A nanobody against a Magnetospirillum nucleotidyl transferase domain

The surface covered by this nanobody combines a helix bearing both hydrophobic and charged side chains, a neighbouring strand, and loops around them. It belongs to a polymerase nucleotidyl transferase domain-containing protein from an unclassified Magnetospirillum. All complexes described here were modelled, and every binding outcome is a prediction drawn from them, not a measurement.

Target sequence: MAKLDDVLAVLRAHADELRARGVLHAGVFGSVARGEDTGESDVDVAVEFDPAHPVGLFQFVAIERTISDLLGSPVDMIELHEMSRPRFRQAVERDRVDAF

Starting nanobody: QVQLQESGGGLVQAGGSLRLSCAASGRTSSTYAMGWFRQAPGTEREFVAAIRVKFESTYYADSVKGRFTISIDKAKNTVYLQMNSLKPEDTAVYYCAAARRFELDPSSFYWGQGTQVTVSS

Predicted starting complex, target first:
């Protein structure tokens, strides 16, 4: 869990910056959240965007890159309510540990 | 490093449908997103649709939303564009594109050679 705690701390420390870009909520899921990561694992981040600030593909990728730079690790970001696969969405929600 | 081969273009009457395919080969394991752009003569190449490979989330240009559907068969490394309710203004060469992580500049994408779609009135 040391990597999970570090990731959460960085996300929380930059929460105001991420909110200014339209990220209302952010959490970690996947192997890092389950404590099953290696030191080389990508960080899976689930986000919820402010409906008042629509986010297209290019802005999405820019935000994902910003989070990856802040964490110093590759990040795979998803937007939860855009997911079309219900079982995958339920698994992400079950594993998720919220930063903000 | 990634090669893209489009197929499925052709001539169709307005209101009709076509399904484009894009088969990817080579070093496909690093592909972050795949998608479609189109270009009519005398215009700039414009975004149509994209799918993120890992989570299969989809994105569409406003002009095609509700009419076009992008999907992926990961086992075949093939992306599809189902185009319904076609209009003459959809006439263009459709290009498949693939991007590595964090590449936002179209000049850095891998591109196919294009397939012509012609929608007659």
């Amino acid at each position: 869990m040391a990597k999970l705690d570090d990731v959460l701390a960085v996300l929380r420390a930059h929460a105001d910056e991420l909110r200014a870009r339209g990220v209302l909520h952010a959490g970690v899921f996947g192997s890092v959240a389950r404590g099953e990561d290696t030191g080389e694992s990508d960080v899976d981040v689930a986000v919820e965007f402010d409906p008042a600030h629509p986010v297209g593909l290019f802005q999405f990728v820019a935000i994902e890159r910003t989070i990856s730079d802040l964490l110093g690790s590759p990040v795979d970001m998803i937007e939860l309510h855009e997911m079309s696969r219900p079982r995958f969405r339920q698994a992400v929600e079950r594993d998720r540990v919220d930063a903000f | 490093q990634v090669q893209l081969q489009e197929s499925g273009g052709g001539l169709v009457q307005a209101g009709g449908s076509l399904r484009l395919s894009c088969a990817a080969s080579g070093r496909t394991s690093s592909t972050y997103a795949m998608g479609w752009f189109r270009q009519a003569p005398g215009t700039e190449r414009e975004f149509v649709a994209a799918i993120r490979v890992k989570f299969e989330s989809t994105y569409y240009a406003d002009s095609v939303k509700g009419r076009f559907t992008i999907s992926i068969d990961k086992a075949k490394n093939t992306v599809y564009l189902q185009m319904n309710s076609l209009k003459p203004e959809d006439t263009a060469v459709y290009y498949c594109a693939a991007a590595r992580r964090f590449e936002l500049d179209p000049s850095s994408f891998y591109w196919g050679q294009g397939t012509q779609v012609t929608v007659s009135s």

Residues are numbered sequentially along each chain, without an antibody numbering scheme. Each variant was made from the best design so far, initially the starting nanobody, and compared with it.

The first variant was Y32R, in CDR1, where the binder's Tyr32 lay against Val61 and Glu64 of the target helix and hydrogen-bonded to Glu64. The substitution was predicted to be harmful, and the nanobody could not be placed with confidence. Arginine might have paired with the glutamate, but a nearby opposite charge was evidently not enough.

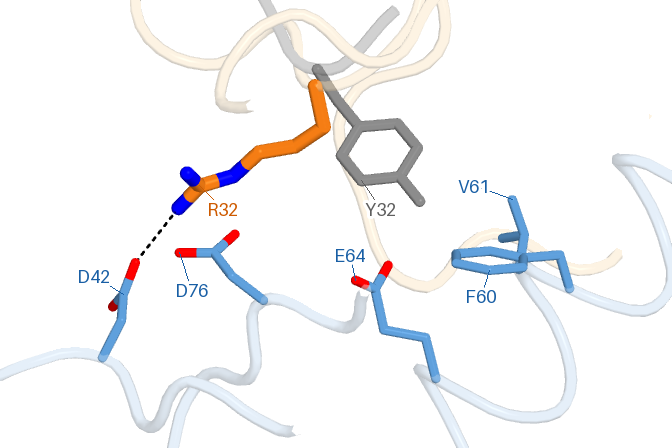
Y32R, with the old side chain in gray, the new one in orange and target residues, including Val61 and Glu64, in blue. Each close-up shows one of several predicted models, with close polar atoms joined by dashes; only those that persist from model to model count as bonds in the text.

Y59R replaced a CDR2 tyrosine that rested on the target's Leu57. The result was a large predicted loss, with no reliable pose. A flexible, charged side chain was probably a poor cover for the leucine.

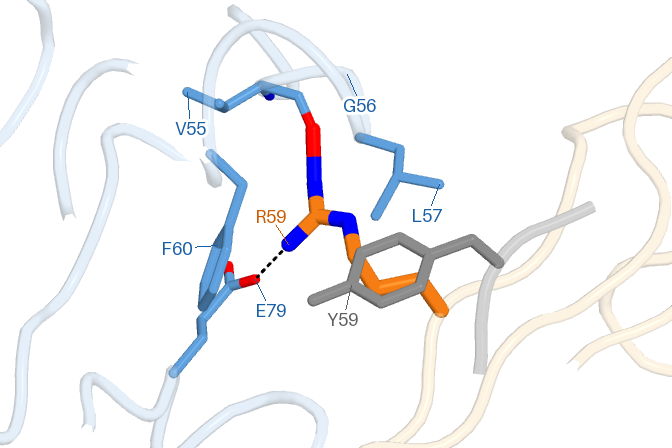
Y59R beside the target's Gly56, Leu57 and Phe60.

F55L and F102N came together. In CDR2, Phe55 touched the target's Phe29, Asp76, Ile78 and Phe88, while in CDR3, Phe102 lay along its Glu64, Arg65 and Ser68. The pair was predicted to be harmful and left the binding geometry uncertain. Losing two rings may have cost too much contact surface, though neither substitution could be blamed individually.

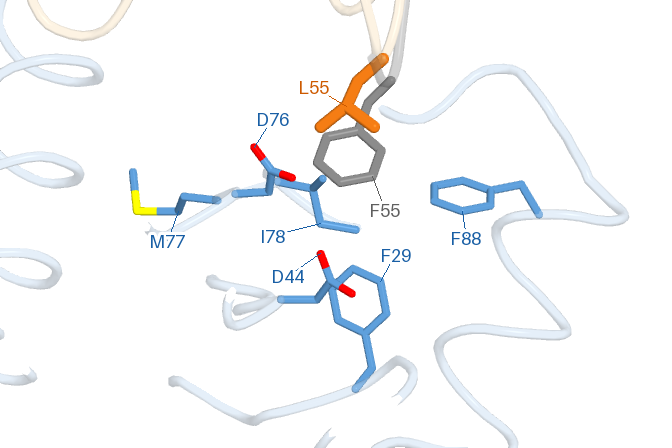
F55L with the target's Phe29, Asp76, Ile78 and Phe88.

Another variant combined Y32D, removing the tyrosine on the target's Val61 and Glu64, with S107Y, at a CDR3 serine that had no lasting target contact. A predicted loss followed, again without a trustworthy pose. Aspartate could have been repelled by Glu64, or the new tyrosine could have disturbed CDR3, but the two effects were inseparable here.

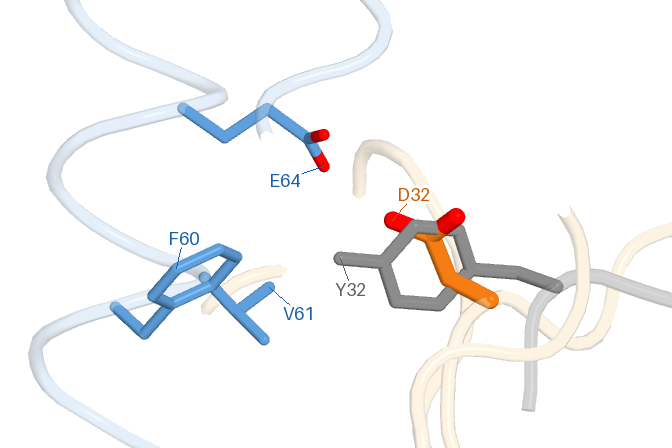
Y32D near the target's Phe60, Val61 and Glu64.

L104I altered a CDR3 leucine touching the target's Phe58 and Val61. It was predicted to be harmless but no improvement, and was not kept. Isoleucine touched only Val61, while the binder's Phe37, Phe47 and Phe109 picked up contacts with Phe58, which may have compensated.

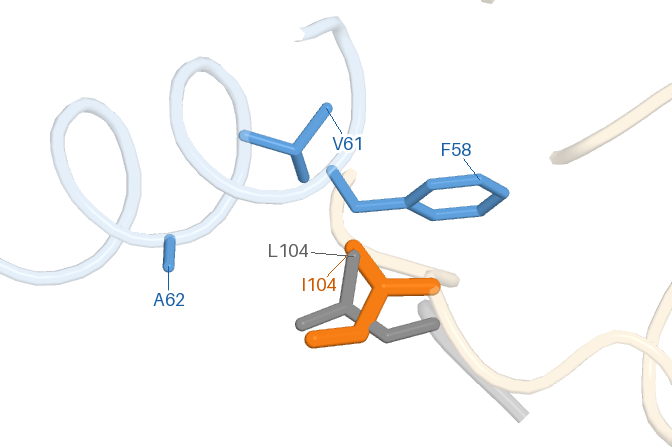
L104I with the target's Phe58, Val61 and Ala62.

In CDR3, R101Y replaced an arginine that formed salt bridges with the target's Asp42 and Asp76 and a hydrogen bond to its Val75 backbone. This was predicted to be harmful. Tyrosine kept the backbone bond and leaned on the target's Pro74, but both salt bridges disappeared, suggesting that this acidic spot favored a positive charge.

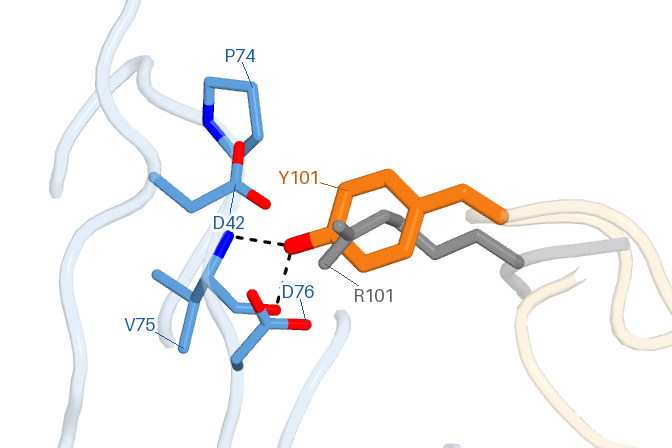
R101Y among the target's Asp42, Pro74, Val75 and Asp76.

F55H and S57V were tried jointly in CDR2. Phe55 sat among the target's Phe29, Asp76, Ile78 and Phe88, whereas Ser57 made no consistent contact. The pair brought a predicted gain and became the best design so far. His55 hydrogen-bonded to Asp76 and still touched Ile78, while Val57 found no stable partner. The binder's Arg52, Tyr59 and Leu104 gained contacts with the target's Leu57, Gly56 and Ala62, respectively, although three salt bridges were lost, to its Glu64, Asp44 and Asp76. A ring able to hydrogen-bond plausibly suited this partly polar pocket, but the credit belonged to the pair.

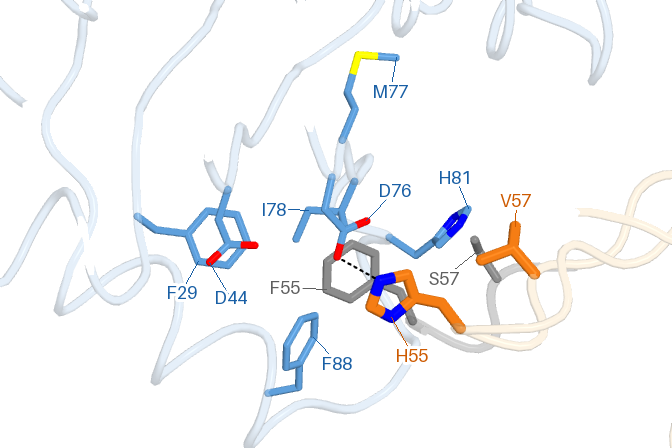
F55H and S57V, with target residues including Asp76, Ile78 and Phe88.

F109W enlarged a CDR3 ring that by then touched the target's Phe58. The substitution was predicted to be helpful and was carried forward. Tryptophan stayed on Phe58, while the binder's Leu104 let go of it. The broader indole probably covered this hydrophobic side chain more fully.

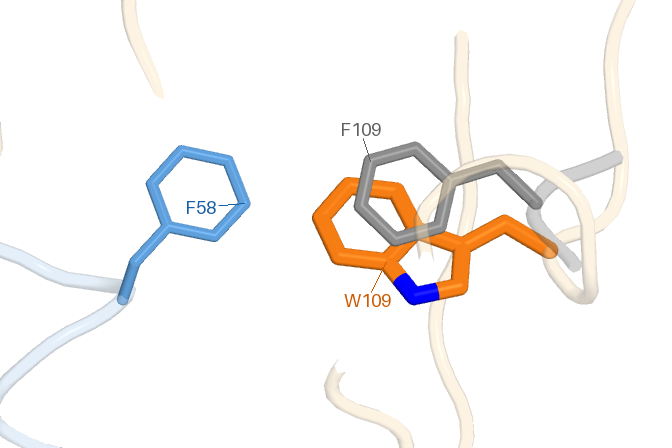
F109W with the target's Phe58.

F102P replaced the binder's ring lying along the target's Glu64, Arg65 and Ser68, at a position whose backbone also hydrogen-bonded to Arg65. The prediction was essentially unchanged, and the variant was set aside. Proline only grazed the target's Val61, Glu64 and Arg65, and the binder's Arg101 lost its links to Asp42 and Val75. The contacts did not explain why so much could be given up.

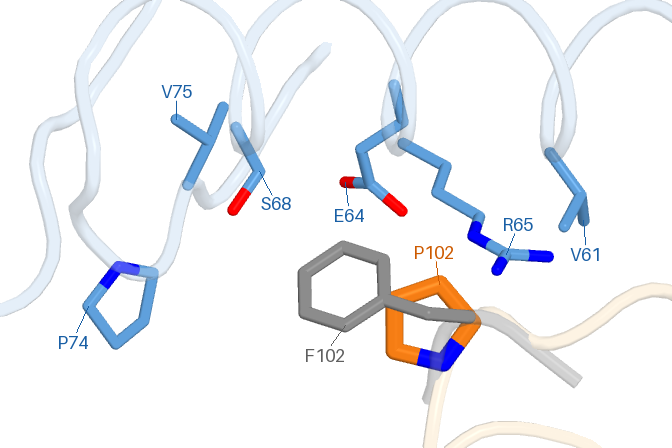
F102P with the target's Val61, Glu64, Arg65 and Ser68.

Y32D was then tried alone, again removing the tyrosine's contacts with the target's Val61 and Glu64. It was predicted to be harmless, though it offered no gain and was not adopted. The nanobody shifted, leaving Asp32 near the like charge of the target's Asp76. The binder's Arg52 traded contacts with Leu57 and Phe60 for salt bridges to Glu64 and Asp76, its Phe47 reached Leu57, and its Phe37 left Phe58. This rearrangement may have offset the missing tyrosine.

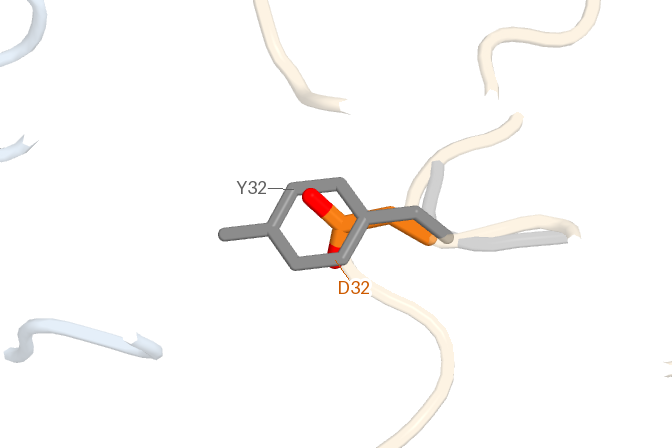
Y32D, with the old binder laid onto the new pose and no target residue close enough to draw.

Y59V was paired with R101L. The binder's Tyr59 covered the target's Gly56 and Leu57, and its Arg101 held Asp42 and the Val75 backbone. Together they produced a large predicted loss, and no dependable pose emerged. Valine probably lacked the ring's reach and leucine could not form a salt bridge, but their shares of the loss were unknown.

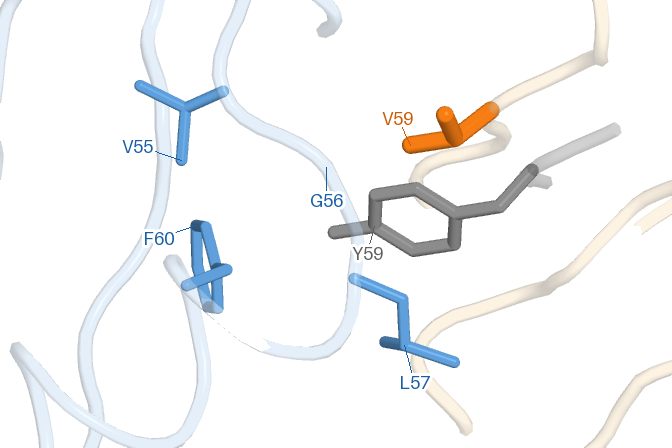
Y59V near the target's Gly56, Leu57 and Phe60.

R52K changed the CDR2 arginine that lay on the target's Leu57 and Phe60 and hydrogen-bonded to its Met77 backbone. The substitution was predicted to be very harmful, and the complex could not be modelled confidently. Since lysine kept the charge, arginine's length and flat guanidinium group probably mattered.

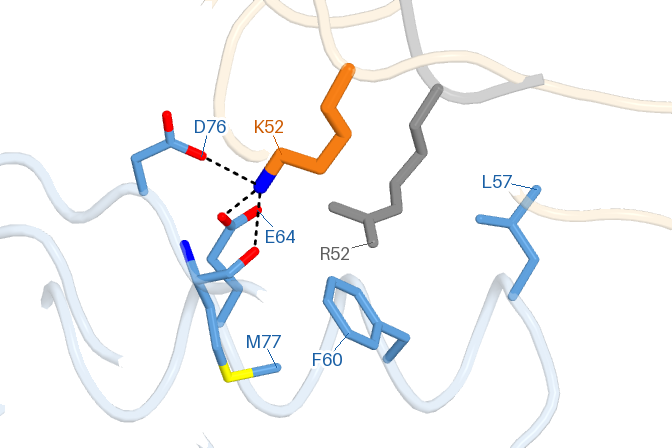
R52K with the target's Leu57, Phe60 and Met77.

R52L put a hydrophobic side chain in place of the same arginine, on the target's Leu57, Phe60 and Met77. Here too the predicted loss was large. Leucine retained only Phe60, and the binder's His55 left the target's Met83. New contacts from the binder's Phe47, Lys54 and Tyr59, to Leu57, Asp44 and Phe60 respectively, did not make up the difference. The site seemed to need arginine's combination of packing and hydrogen bonding.

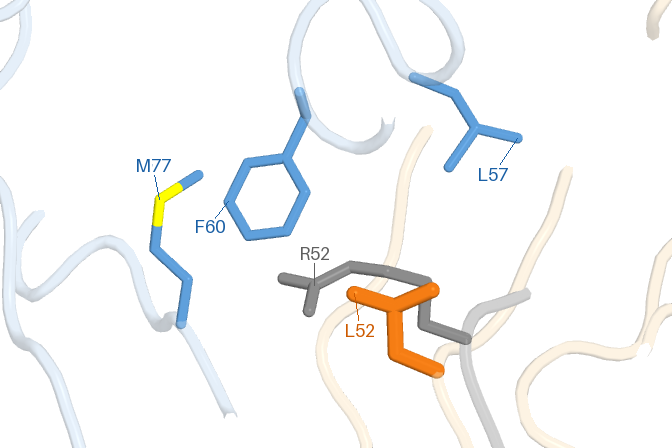
R52L with the target's Leu57, Phe60 and Met77.

The next variant combined R52L, at that arginine, with H55F, at the histidine then touching the target's Ile78, Met83 and Phe88. It was predicted to be strongly harmful. The binder's Phe55 regained its original contacts and added a hydrogen bond from its backbone to the target's Arg85, but Leu52 again touched only Phe60, and Phe102 lost the target's Glu64. R52L alone had done comparable predicted damage, so this said little about position 55.

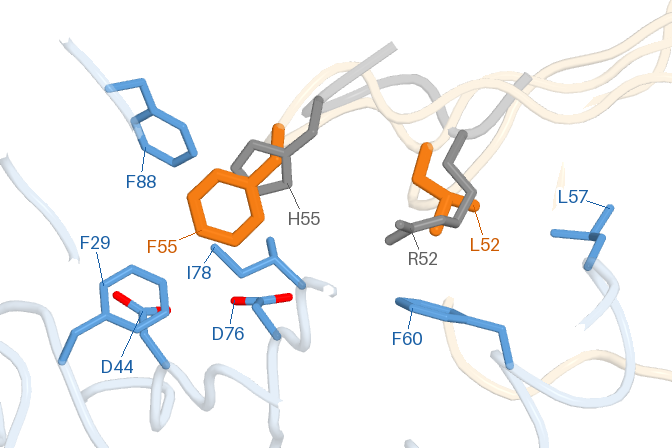
H55F and R52L, with target residues including Phe29, Phe60, Ile78 and Phe88.

F102Y added a hydroxyl to the CDR3 ring lying along the target's Glu64, Arg65 and Ser68. It gave a predicted gain and became the best design so far. Tyrosine preserved the packing and hydrogen-bonded to Ser68 and to the target's Val75 backbone, which the binder's Arg101 released. The hydroxyl likely helped by finding polar partners without displacing the ring.

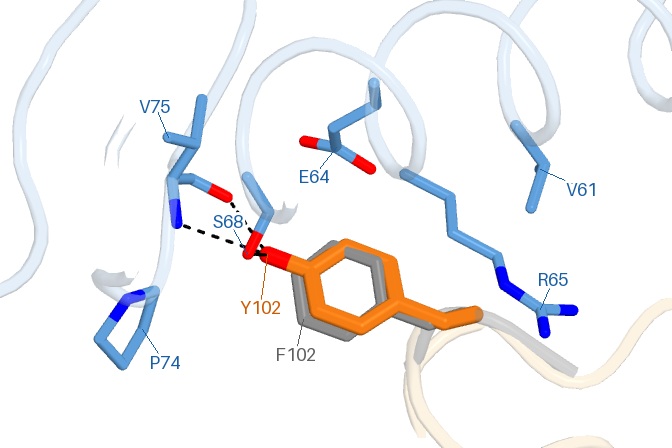
F102Y with the target's Glu64, Arg65, Ser68 and Val75.

E56G removed a CDR2 glutamate that had initially paired with the target's Arg85 but no longer made a regular contact. The substitution was predicted to be harmful. Glycine made no stable contact either, and the neighbouring His55 lost a hydrogen bond to Arg85 while settling against the target's Asp76. Glycine may have loosened the loop that positioned the histidine.

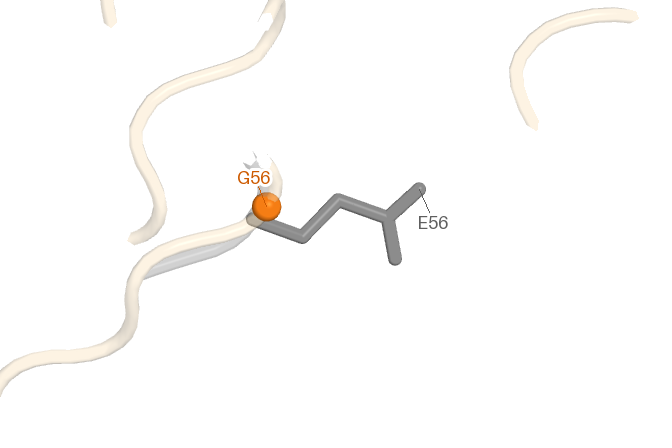
E56G, with no target residue close enough to draw.

The best design overall carried F55H, S57V, F109W and F102Y. It represented a large predicted gain over the start, although its modelled interface was only moderately confident.

Final nanobody: QVQLQESGGGLVQAGGSLRLSCAASGRTSSTYAMGWFRQAPGTEREFVAAIRVKHEVTYYADSVKGRFTISIDKAKNTVYLQMNSLKPEDTAVYYCAAARRYELDPSSWYWGQGTQVTVSS

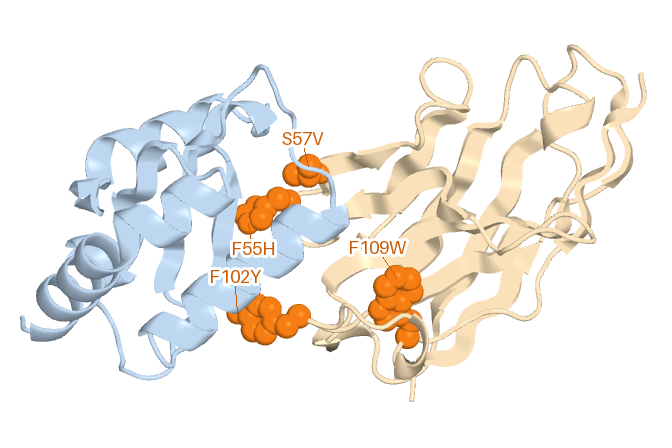
The final complex, with the target in pale blue, the binder in pale orange and side chains differing from the start as orange spheres.

On the target's hydrophobic helix face, the predictions favored broad rings: binder Trp109, supported by framework Phe37, on Phe58, and Tyr59 on Gly56 and Leu57. Leucine or isoleucine served at binder position 104, against Val61. They strongly favored binder Arg52, which lay across Leu57 and Phe60 and, in the final model, paired with the target's Glu82.

At the polar margins, they favored rings that also hydrogen-bond. Binder Tyr102 reached Ser68 and the Val75 backbone, and His55, adopted together with Val57, linked Asp76 and Arg85 while touching Ile78, Met83 and Phe88. Tyr32 fitted Val61 and Glu64, though it proved replaceable with a shift in pose. Binder Arg101 and Lys54 supplied positive charge to the target's Asp42 and Asp76. The predictions argued against lysine or leucine at binder position 52, arginine at 32 or 59, an uncharged side chain at 101, and glycine at 56.